# Fitting a minibinder to a winged-helix regulator

How can a small helical protein cover exposed hydrophobic side chains while accommodating the charged and polar groups around them? This site poses that problem on a winged helix-turn-helix transcriptional regulator from an Ignavibacteria bacterium. All structures and outcomes here are model predictions, so experiments might show otherwise.

Target sequence: MLKKQADIFKSLSDPNRIRILKMLQMKSMCVCEITEILGLAASTVSQHLTVLKKAGFIVDSKNGKWIDYSLNMNSGVPEIASLMTALHYMLEGDAQIKKDKLKLAKVNRLEIVKKSDR

Starting binder: NSEEDDEEVEKEFEEVQRLYEEVIEESEKNPEPYKEEVIALKFLYAFYKGVYKKYMESGEGEEKEELLELVKAAGEVLLILIKAVLKSAKQ

Folding the sequences together gives this model.
């Protein structure tokens, strides 16, 4: 129990993982969309998503050929519920979070793939 | 070593406590903009204080090592969240 609780809190000890959770409050996203907004390597973003999924903050699902990530609204773990509630209300005025949300409104996974295909 | 860990944990607790009290003081001056943030922080801070107390009361062993991991992680998260609230209050 203490180890699981520690892992939960450790998963939020990175500003980029907090940014991911704040974006997922808005909509489900694939790795490419998250990568586009964060400006990090895809492998780094995938590692962040693995950490958040293992801790219980996010779930994935298959959507056609895509893997979509979304907030885990049914975790049943009190620590997850408490932290997600805190994050729901917090950081709404943060300059980086505001920038991320503006970019999110314009991101399109199909256009991202189209650019790399030519 | 346990003495270095205790000192590190105490130092972080004092910093979290100081910043938390600053948030509470600011929220008493102007409560409405921070109502939900302060409610969430009070809950998280109460949890953190409980873990800190258990850690400091704990004898050497596996439980203390687990409490150390937890209290450090919770403190780091609280510092991030409290600093974000204080930054918003100054704008």
């Amino acid at each position: 129990m203490l180890k699981k609780q520690a892992d939960i809190f450790k998963s939020l000890s990175d500003p980029n993982r907090i940014r991911i959770l704040k974006m997922l409050q808005m909509k489900s996203m694939c790795v490419c969309e998250i990568t586009e907004i964060l400006g990090l390597a895809a492998s780094t973003v995938s590692q962040h998503l693995t950490v958040l999924k293992k801790a219980g903050f996010i779930v994935d699902s298959k959507n056609g050929k895509w893997i979509d990530y979304s907030l885990n609204m049914n975790s049943g773990v009190p620590e997850i519920a408490s932290l997600m509630t805190a994050l729901h209300y917090m950081l709404e005025g943060d300059a980086q979070i505001k920038k991320d949300k503006l970019k999110l409104a314009k991101v399109n996974r199909l256009e991202i793939v189209k650019k790399s295909d030519r | 070593n346990s003495e270095e860990d205790d000192e590190e944990v105490e130092k972080e607790f004092e910093e979290v406590q100081r910043l938390y009290e600053e948030v509470i003081e600011e929220s008493e001056k102007n409560p409405e903009p921070y109502k939900e943030e302060v409610i969430a922080l009070k809950f998280l801070y109460a949890f953190y204080k409980g873990v800190y107390k258990k850690y400091m009361e704990s004898g050497e062993g596996e439980e203390k090592e687990e409490l150390l991991e937890l209290v450090k992680a919770a403190g780091e998260v609280l510092l991030i969240l409290i600093k974000a609230v204080l930054k918003s209050a100054k704008q």

The binder's second and third helices face the target. Each candidate is made from the running best and compared with it, and every replacement is in the binder.

## Around the target's Phe9

Problem: Ala73, in the third helix, rests against target Phe9 and Lys10. What does Ala73 to Phe do?

Solution: The candidate ranks lower, and no reliable pose emerges. The ring probably needs more room than this spot offers.

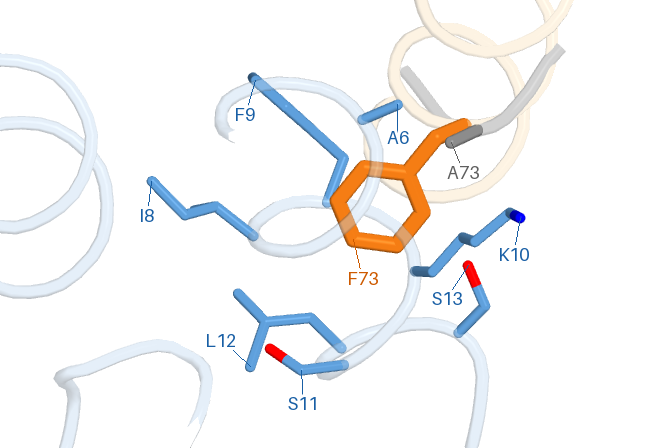
Ala73 to Phe, laid onto the earlier pose near target Phe9 and Lys10, with the old side chain gray, the new one orange and target residues blue. In every panel, a dashed line is a polar contact in that particular model; the text goes by what most predictions agree on, which may be fewer bonds.

Problem: Phe47, in the second helix, also lies against target Phe9. How does Phe47 to Tyr fare?

Solution: Predicted affinity increases greatly, making this the running best. The ring stays on Phe9, and its new hydroxyl can reach target Glu79. The resulting hydrogen bond likely explains the gain.

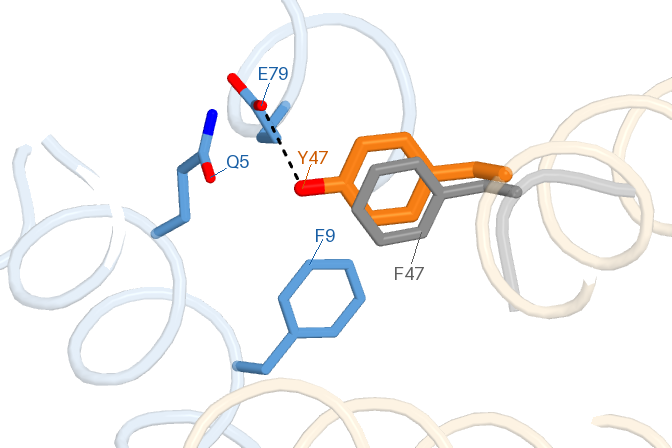
Phe47 to Tyr, with target Gln5, Phe9 and Glu79.

Problem: Along the second helix, Leu41 touches target Met90 and Leu44 touches target Leu83. What follows from Leu41 to Val with Leu44 to Ala?

Solution: Computed binding goes down steeply, and the pose becomes uncertain. Shortening both side chains probably leaves hydrophobic surface poorly covered.

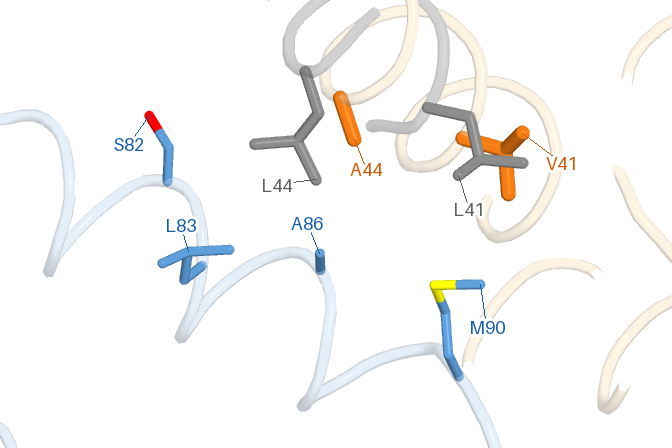
Leu41 to Val and Leu44 to Ala, with target Leu83 and Met90.

Problem: Tyr47 contacts target Phe9 and Glu79, while Leu67, in the third helix, meets target Leu2. What about Tyr47 to Arg with Leu67 to Val?

Solution: The modelled interface deteriorates badly. Arginine forms a salt bridge with Glu79 but leaves Phe9, and valine only grazes Leu2. The charge pair apparently cannot repay the lost packing.

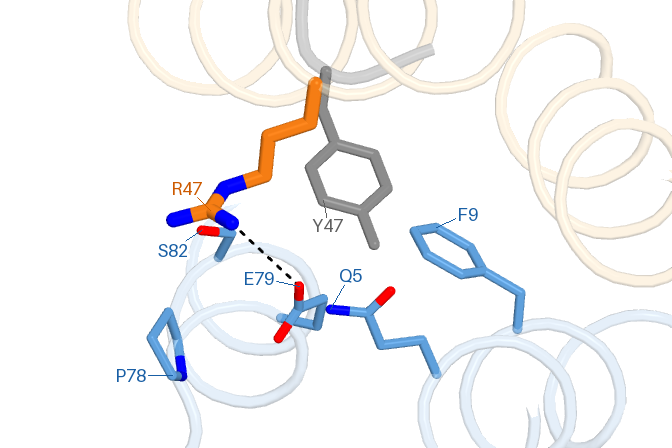
Tyr47 to Arg, with target Phe9 and Glu79.

Problem: Ala40 touches target Ala86, Glu66 touches target Leu2, and Glu69 forms salt bridges with target Lys3 and Lys10. What happens with Ala40 to Ile, Glu66 to Tyr and Glu69 to Trp?

Solution: This candidate ranks far lower, with no dependable pose. Added bulk and the loss of charge pairing are both plausible causes.

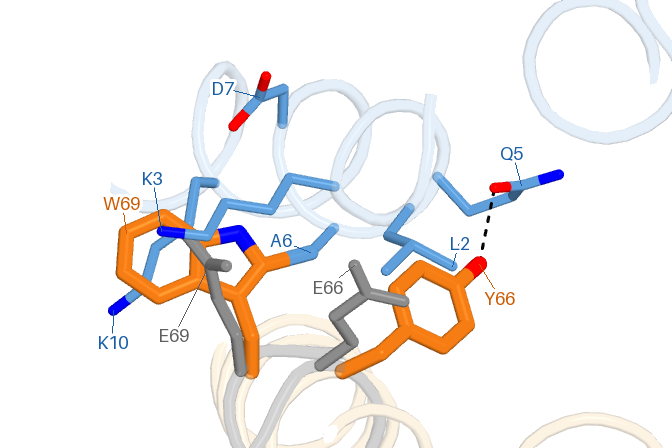
Glu66 to Tyr and Glu69 to Trp, with target Leu2, Lys3 and Lys10.

Problem: Tyr47 still bridges target Phe9 and Glu79, and Leu67 covers target Leu2. How do Tyr47 to Trp and Leu67 to Ala compare?

Solution: Predicted affinity decreases sharply, and the binder cannot be placed with confidence. Tryptophan may fit poorly, or alanine may uncover Leu2. Both candidates that shorten Leu67 also alter Tyr47, so the effects remain entangled.

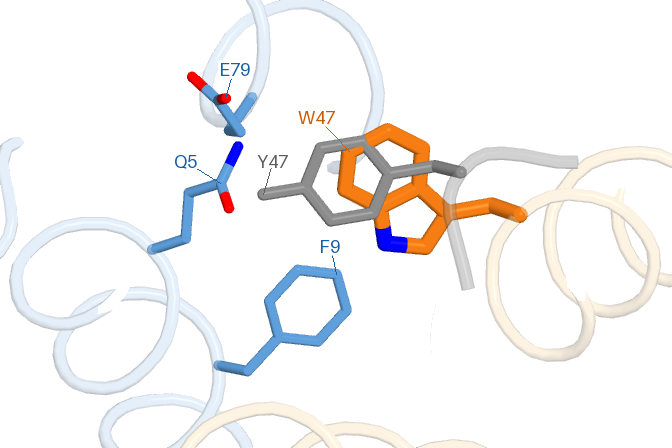
Tyr47 to Trp, with target Gln5, Phe9 and Glu79.

Problem: Glu36 lies on target Tyr89, Glu66 on target Leu2, and Ala73 on target Phe9 and Lys10. What comes of Glu36 to Asn, Glu66 to Ser and Ala73 to Val?

Solution: The set is expected to hurt considerably. All keep their partners and valine adds target Ala6, but binder Glu69 stops packing against Lys10. Crowding at position 73 would fit the phenylalanine result, though it is not isolated here.

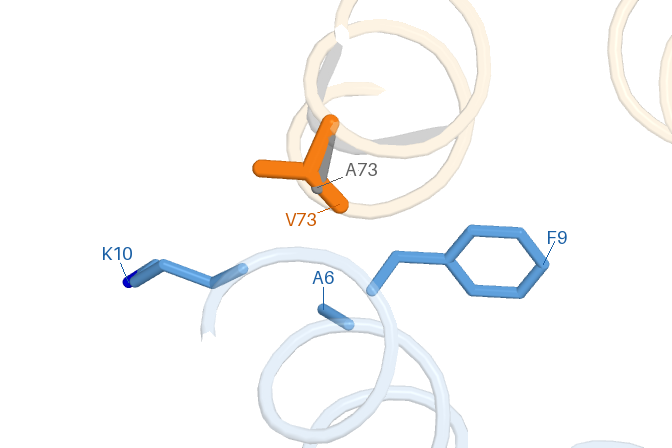
Ala73 to Val, with target Ala6, Phe9 and Lys10.

## Along the target's Tyr89 and Met90

Problem: Glu36 contacts target Tyr89, and Val85, late in the third helix, brushes target Met90. What do Glu36 to Ser and Val85 to Ile achieve?

Solution: Computed binding goes up, and both replacements carry forward. Serine keeps Tyr89, while isoleucine grazes Met90 and target Leu91. Binder Glu37 gains a hydrogen bond to the Leu91 backbone, although Tyr47 loses target Glu79. The benefit may come from a small resettling of the helices.

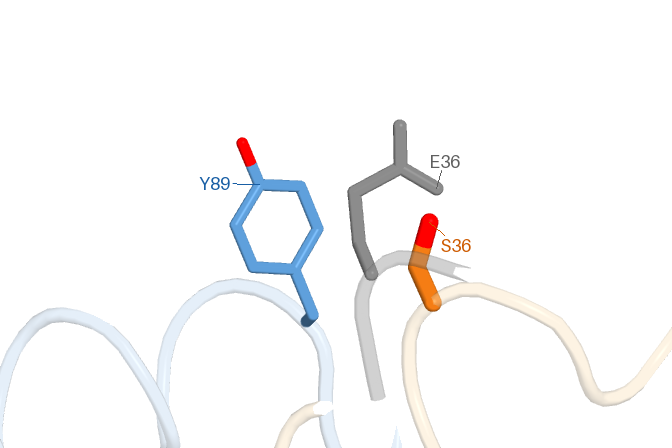
Glu36 to Ser, with target Tyr89.

Problem: Ser36 sits on target Tyr89, and Leu81, in the third helix, on target Met90 and Leu91. What is the effect of Ser36 to Glu with Leu81 to Val?

Solution: It ranks much lower. Glutamate retains Tyr89, valine keeps only Met90, and binder Glu69 comes close to the like-charged target Asp7. These contacts do not settle which replacement is responsible.

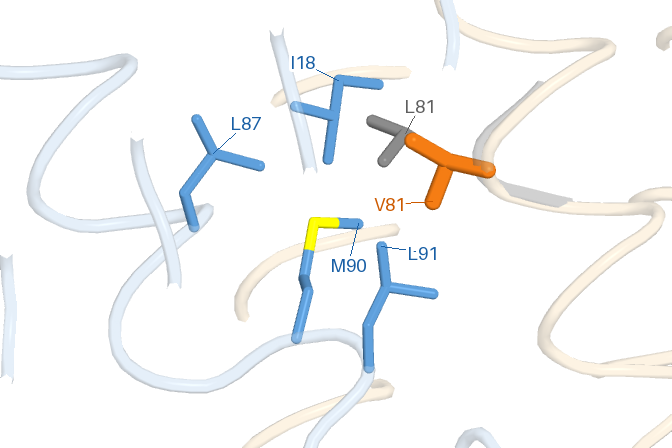
Leu81 to Val, with target Met90 and Leu91.

Problem: Binder Phe43 and Ala89 currently lack steady target contacts, while Leu81 touches target Met90 and Leu91. What about Phe43 to Tyr, Leu81 to Val and Ala89 to Met?

Solution: The modelled interface improves, and this becomes the running best. Valine again keeps only Met90, the other two make no steady contact, and binder Leu44 trades target Ala86 for Phe9. The contacts leave the gain unexplained, but valine is tolerated here, casting suspicion on Glu36 in the previous candidate.

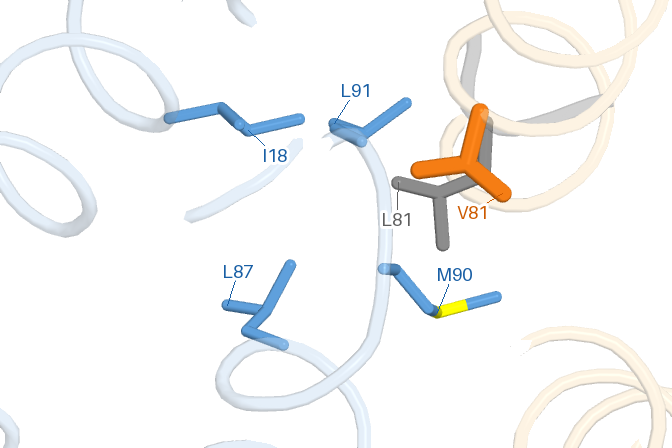
Leu81 to Val, with target Ile18, Met90 and Leu91.

Problem: Leu41 and Val81 both meet target Met90, and Ser88 lies against target Gly93. How do Leu41 to Phe, Val81 to Trp and Ser88 to His fare?

Solution: Computed binding goes down heavily. Phenylalanine keeps Met90, tryptophan adds target Ile18 and Leu87, and histidine hydrogen-bonds to the Gly93 backbone. However, binder Tyr47 loses a hydrogen bond to target Gln5, and binder Ile80 leaves target Asp14. The rings may disturb the fit elsewhere.

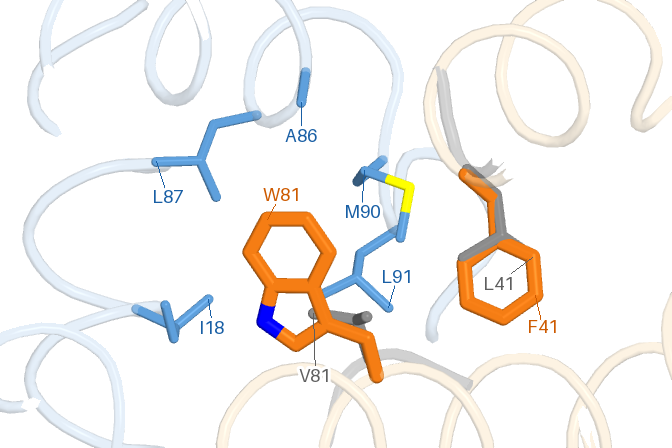
Leu41 to Phe and Val81 to Trp, with target Ile18, Leu87 and Met90.

Problem: Glu37 touches target Met90 and hydrogen-bonds to the backbone of target Leu91, which Ile85 brushes. What results from Glu37 to Lys with Ile85 to Ala?

Solution: The pair is expected to hurt greatly. Lysine hydrogen-bonds to the target backbone at Tyr89, Met90 and Glu92, alanine only skims Met90, and binder Leu44 leaves target Phe9. Exposed hydrogen bonds compete with water and may not offset poorer packing.

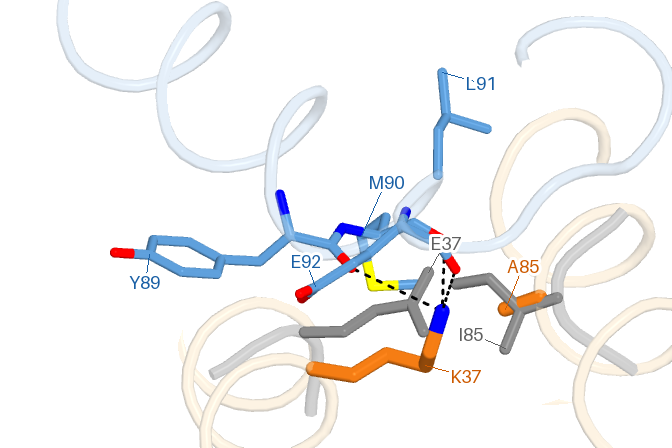
Glu37 to Lys and Ile85 to Ala, with target Tyr89, Met90, Leu91 and Glu92.

Problem: Ser36 meets target Tyr89, Ala40 target Ala86 and Met90, and Val81 target Met90. What do Ser36 to Leu, Ala40 to Tyr and Val81 to Leu do?

Solution: Predicted affinity decreases. Leu36 keeps Tyr89, Leu81 regains target Leu91, and Tyr40 spreads over target Thr85, Ala86 and Tyr89 while losing Met90. Bulk on the second helix may prevent a close approach.

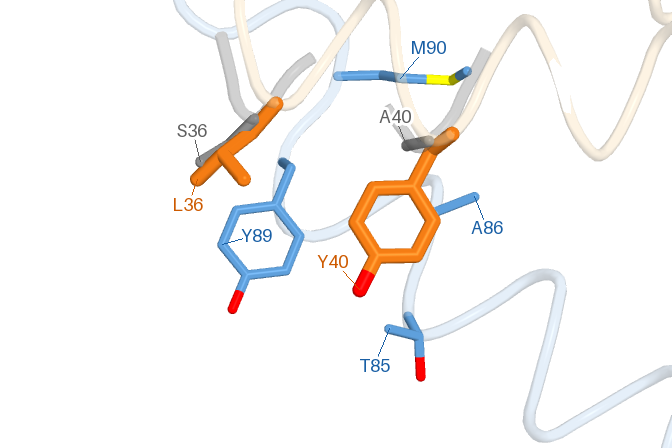
Ser36 to Leu and Ala40 to Tyr, with target Thr85, Ala86, Tyr89 and Met90.

## The two ends of the interface

Problem: Early in the third helix, Glu63 grazes target Leu2, and Leu70 nestles among target Gln5, Ala6 and Phe9. What about Glu63 to Arg with Leu70 to Phe?

Solution: The candidate ranks far lower and lacks a trustworthy pose. A rigid ring may not fit leucine's space, though the charge reversal could also contribute.

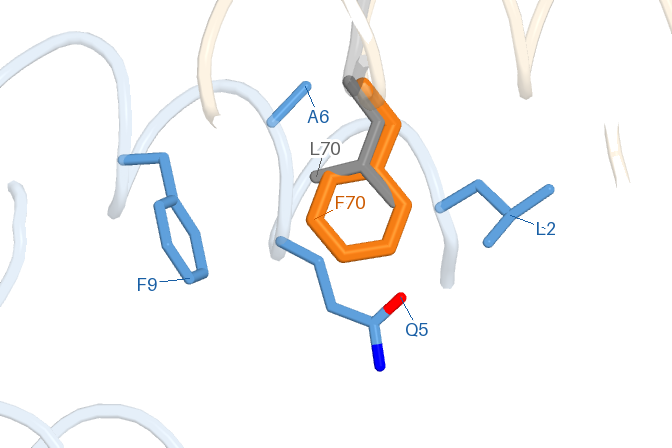
Leu70 to Phe, with target Gln5, Ala6 and Phe9.

Problem: Near the start of the second helix, Pro33 has no steady target contact, while Glu37 engages target Met90 and the Leu91 backbone. What follows from Pro33 to Lys with Glu37 to Ala?

Solution: Predicted affinity increases, and the running best takes both replacements. The pose shifts: binder Ala37 and Tyr34 settle on target Tyr89, which Lys33 brushes. Binder Ala40 moves to target Ser82 and Thr85, and Leu41 leaves target Met90. The small alanine plausibly makes room for the Tyr89 ring.

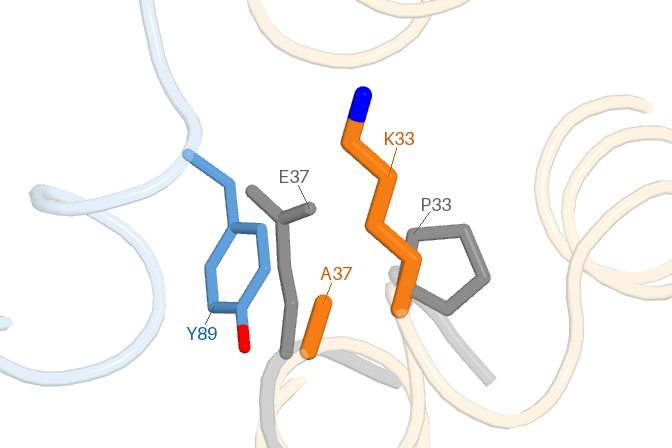
Pro33 to Lys and Glu37 to Ala beside target Tyr89, with the old binder laid onto the new pose.

Problem: Tyr34 now touches target Tyr89, and Leu44 target Ser82 and Leu83. How do Tyr34 to Met and Leu44 to Val compare?

Solution: The modelled interface deteriorates markedly. The pose shifts again, leaving both new side chains with only glancing contact around target Met90, and binder Ala37 slips off Tyr89. One or both original residues probably anchor the helix.

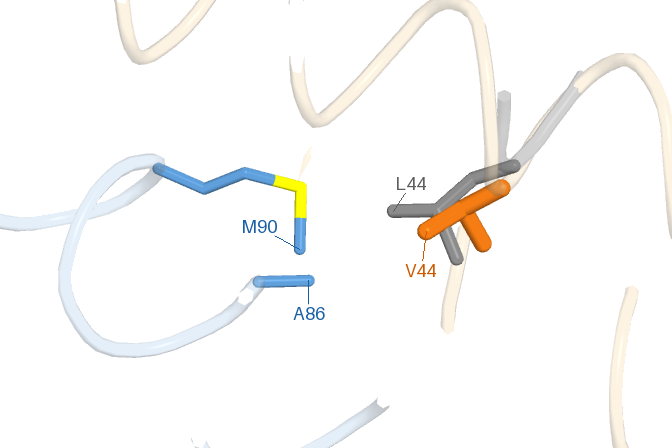
Leu44 to Val near target Ala86 and Met90, with the old binder laid onto the new pose.

Problem: Ile85 lies against target Ala86, Tyr89 and Met90, while Lys87 skims target Asp94. What comes of Ile85 to Leu with Lys87 to Tyr?

Solution: Computed binding is essentially unchanged, so the running best stays. Leucine loses Ala86, tyrosine covers target Leu91, Gly93 and Asp94, and binder Lys33 pairs with target Glu92. These additions along the target's loop may be too exposed to matter much.

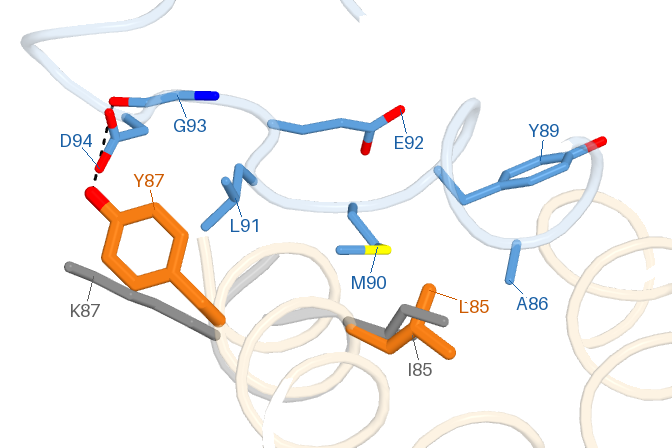
Ile85 to Leu and Lys87 to Tyr, with target Ala86, Tyr89, Met90 and the loop through Asp94.

## What this target wants

The overall best carries Pro33 to Lys, Glu36 to Ser, Glu37 to Ala, Phe43 to Tyr, Phe47 to Tyr, Leu81 to Val, Val85 to Ile and Ala89 to Met. It ranks far higher than the start, with a confidently predicted interface.

Final binder: NSEEDDEEVEKEFEEVQRLYEEVIEESEKNPEKYKSAVIALKYLYAYYKGVYKKYMESGEGEEKEELLELVKAAGEVLLIVIKAILKSMKQ

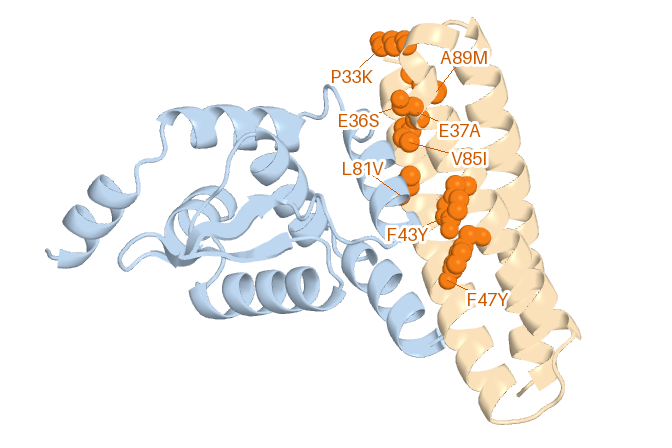
The final complex, with the target pale blue, the binder pale orange and side chains that differ from the start as orange spheres.

The predictions favor surrounding target Phe9 with binder Tyr47, Leu70, Ala74 and Val77. Tyrosine at 47 has the clearest support, combining a packing ring with a hydroxyl that finally bonds to target Gln5, while binder Tyr43 bonds to target Glu79. Binder Leu44 and Leu67 cover target Leu83 and Leu2, and Glu69 pairs with target Lys10.

At the other end, they favor binder Tyr34 and small residues at 36 and 37 against target Tyr89, with aliphatic Val81, Ala84 and Ile85 on target Met90.

They disfavor enlarging binder Ala73 and, on evidence from combined replacements only, enlarging Ala40, shortening Leu44 or Leu67, or placing rings at 70 or 81. Extra salt bridges and hydrogen bonds are not expected to compensate for a disturbed hydrophobic fit.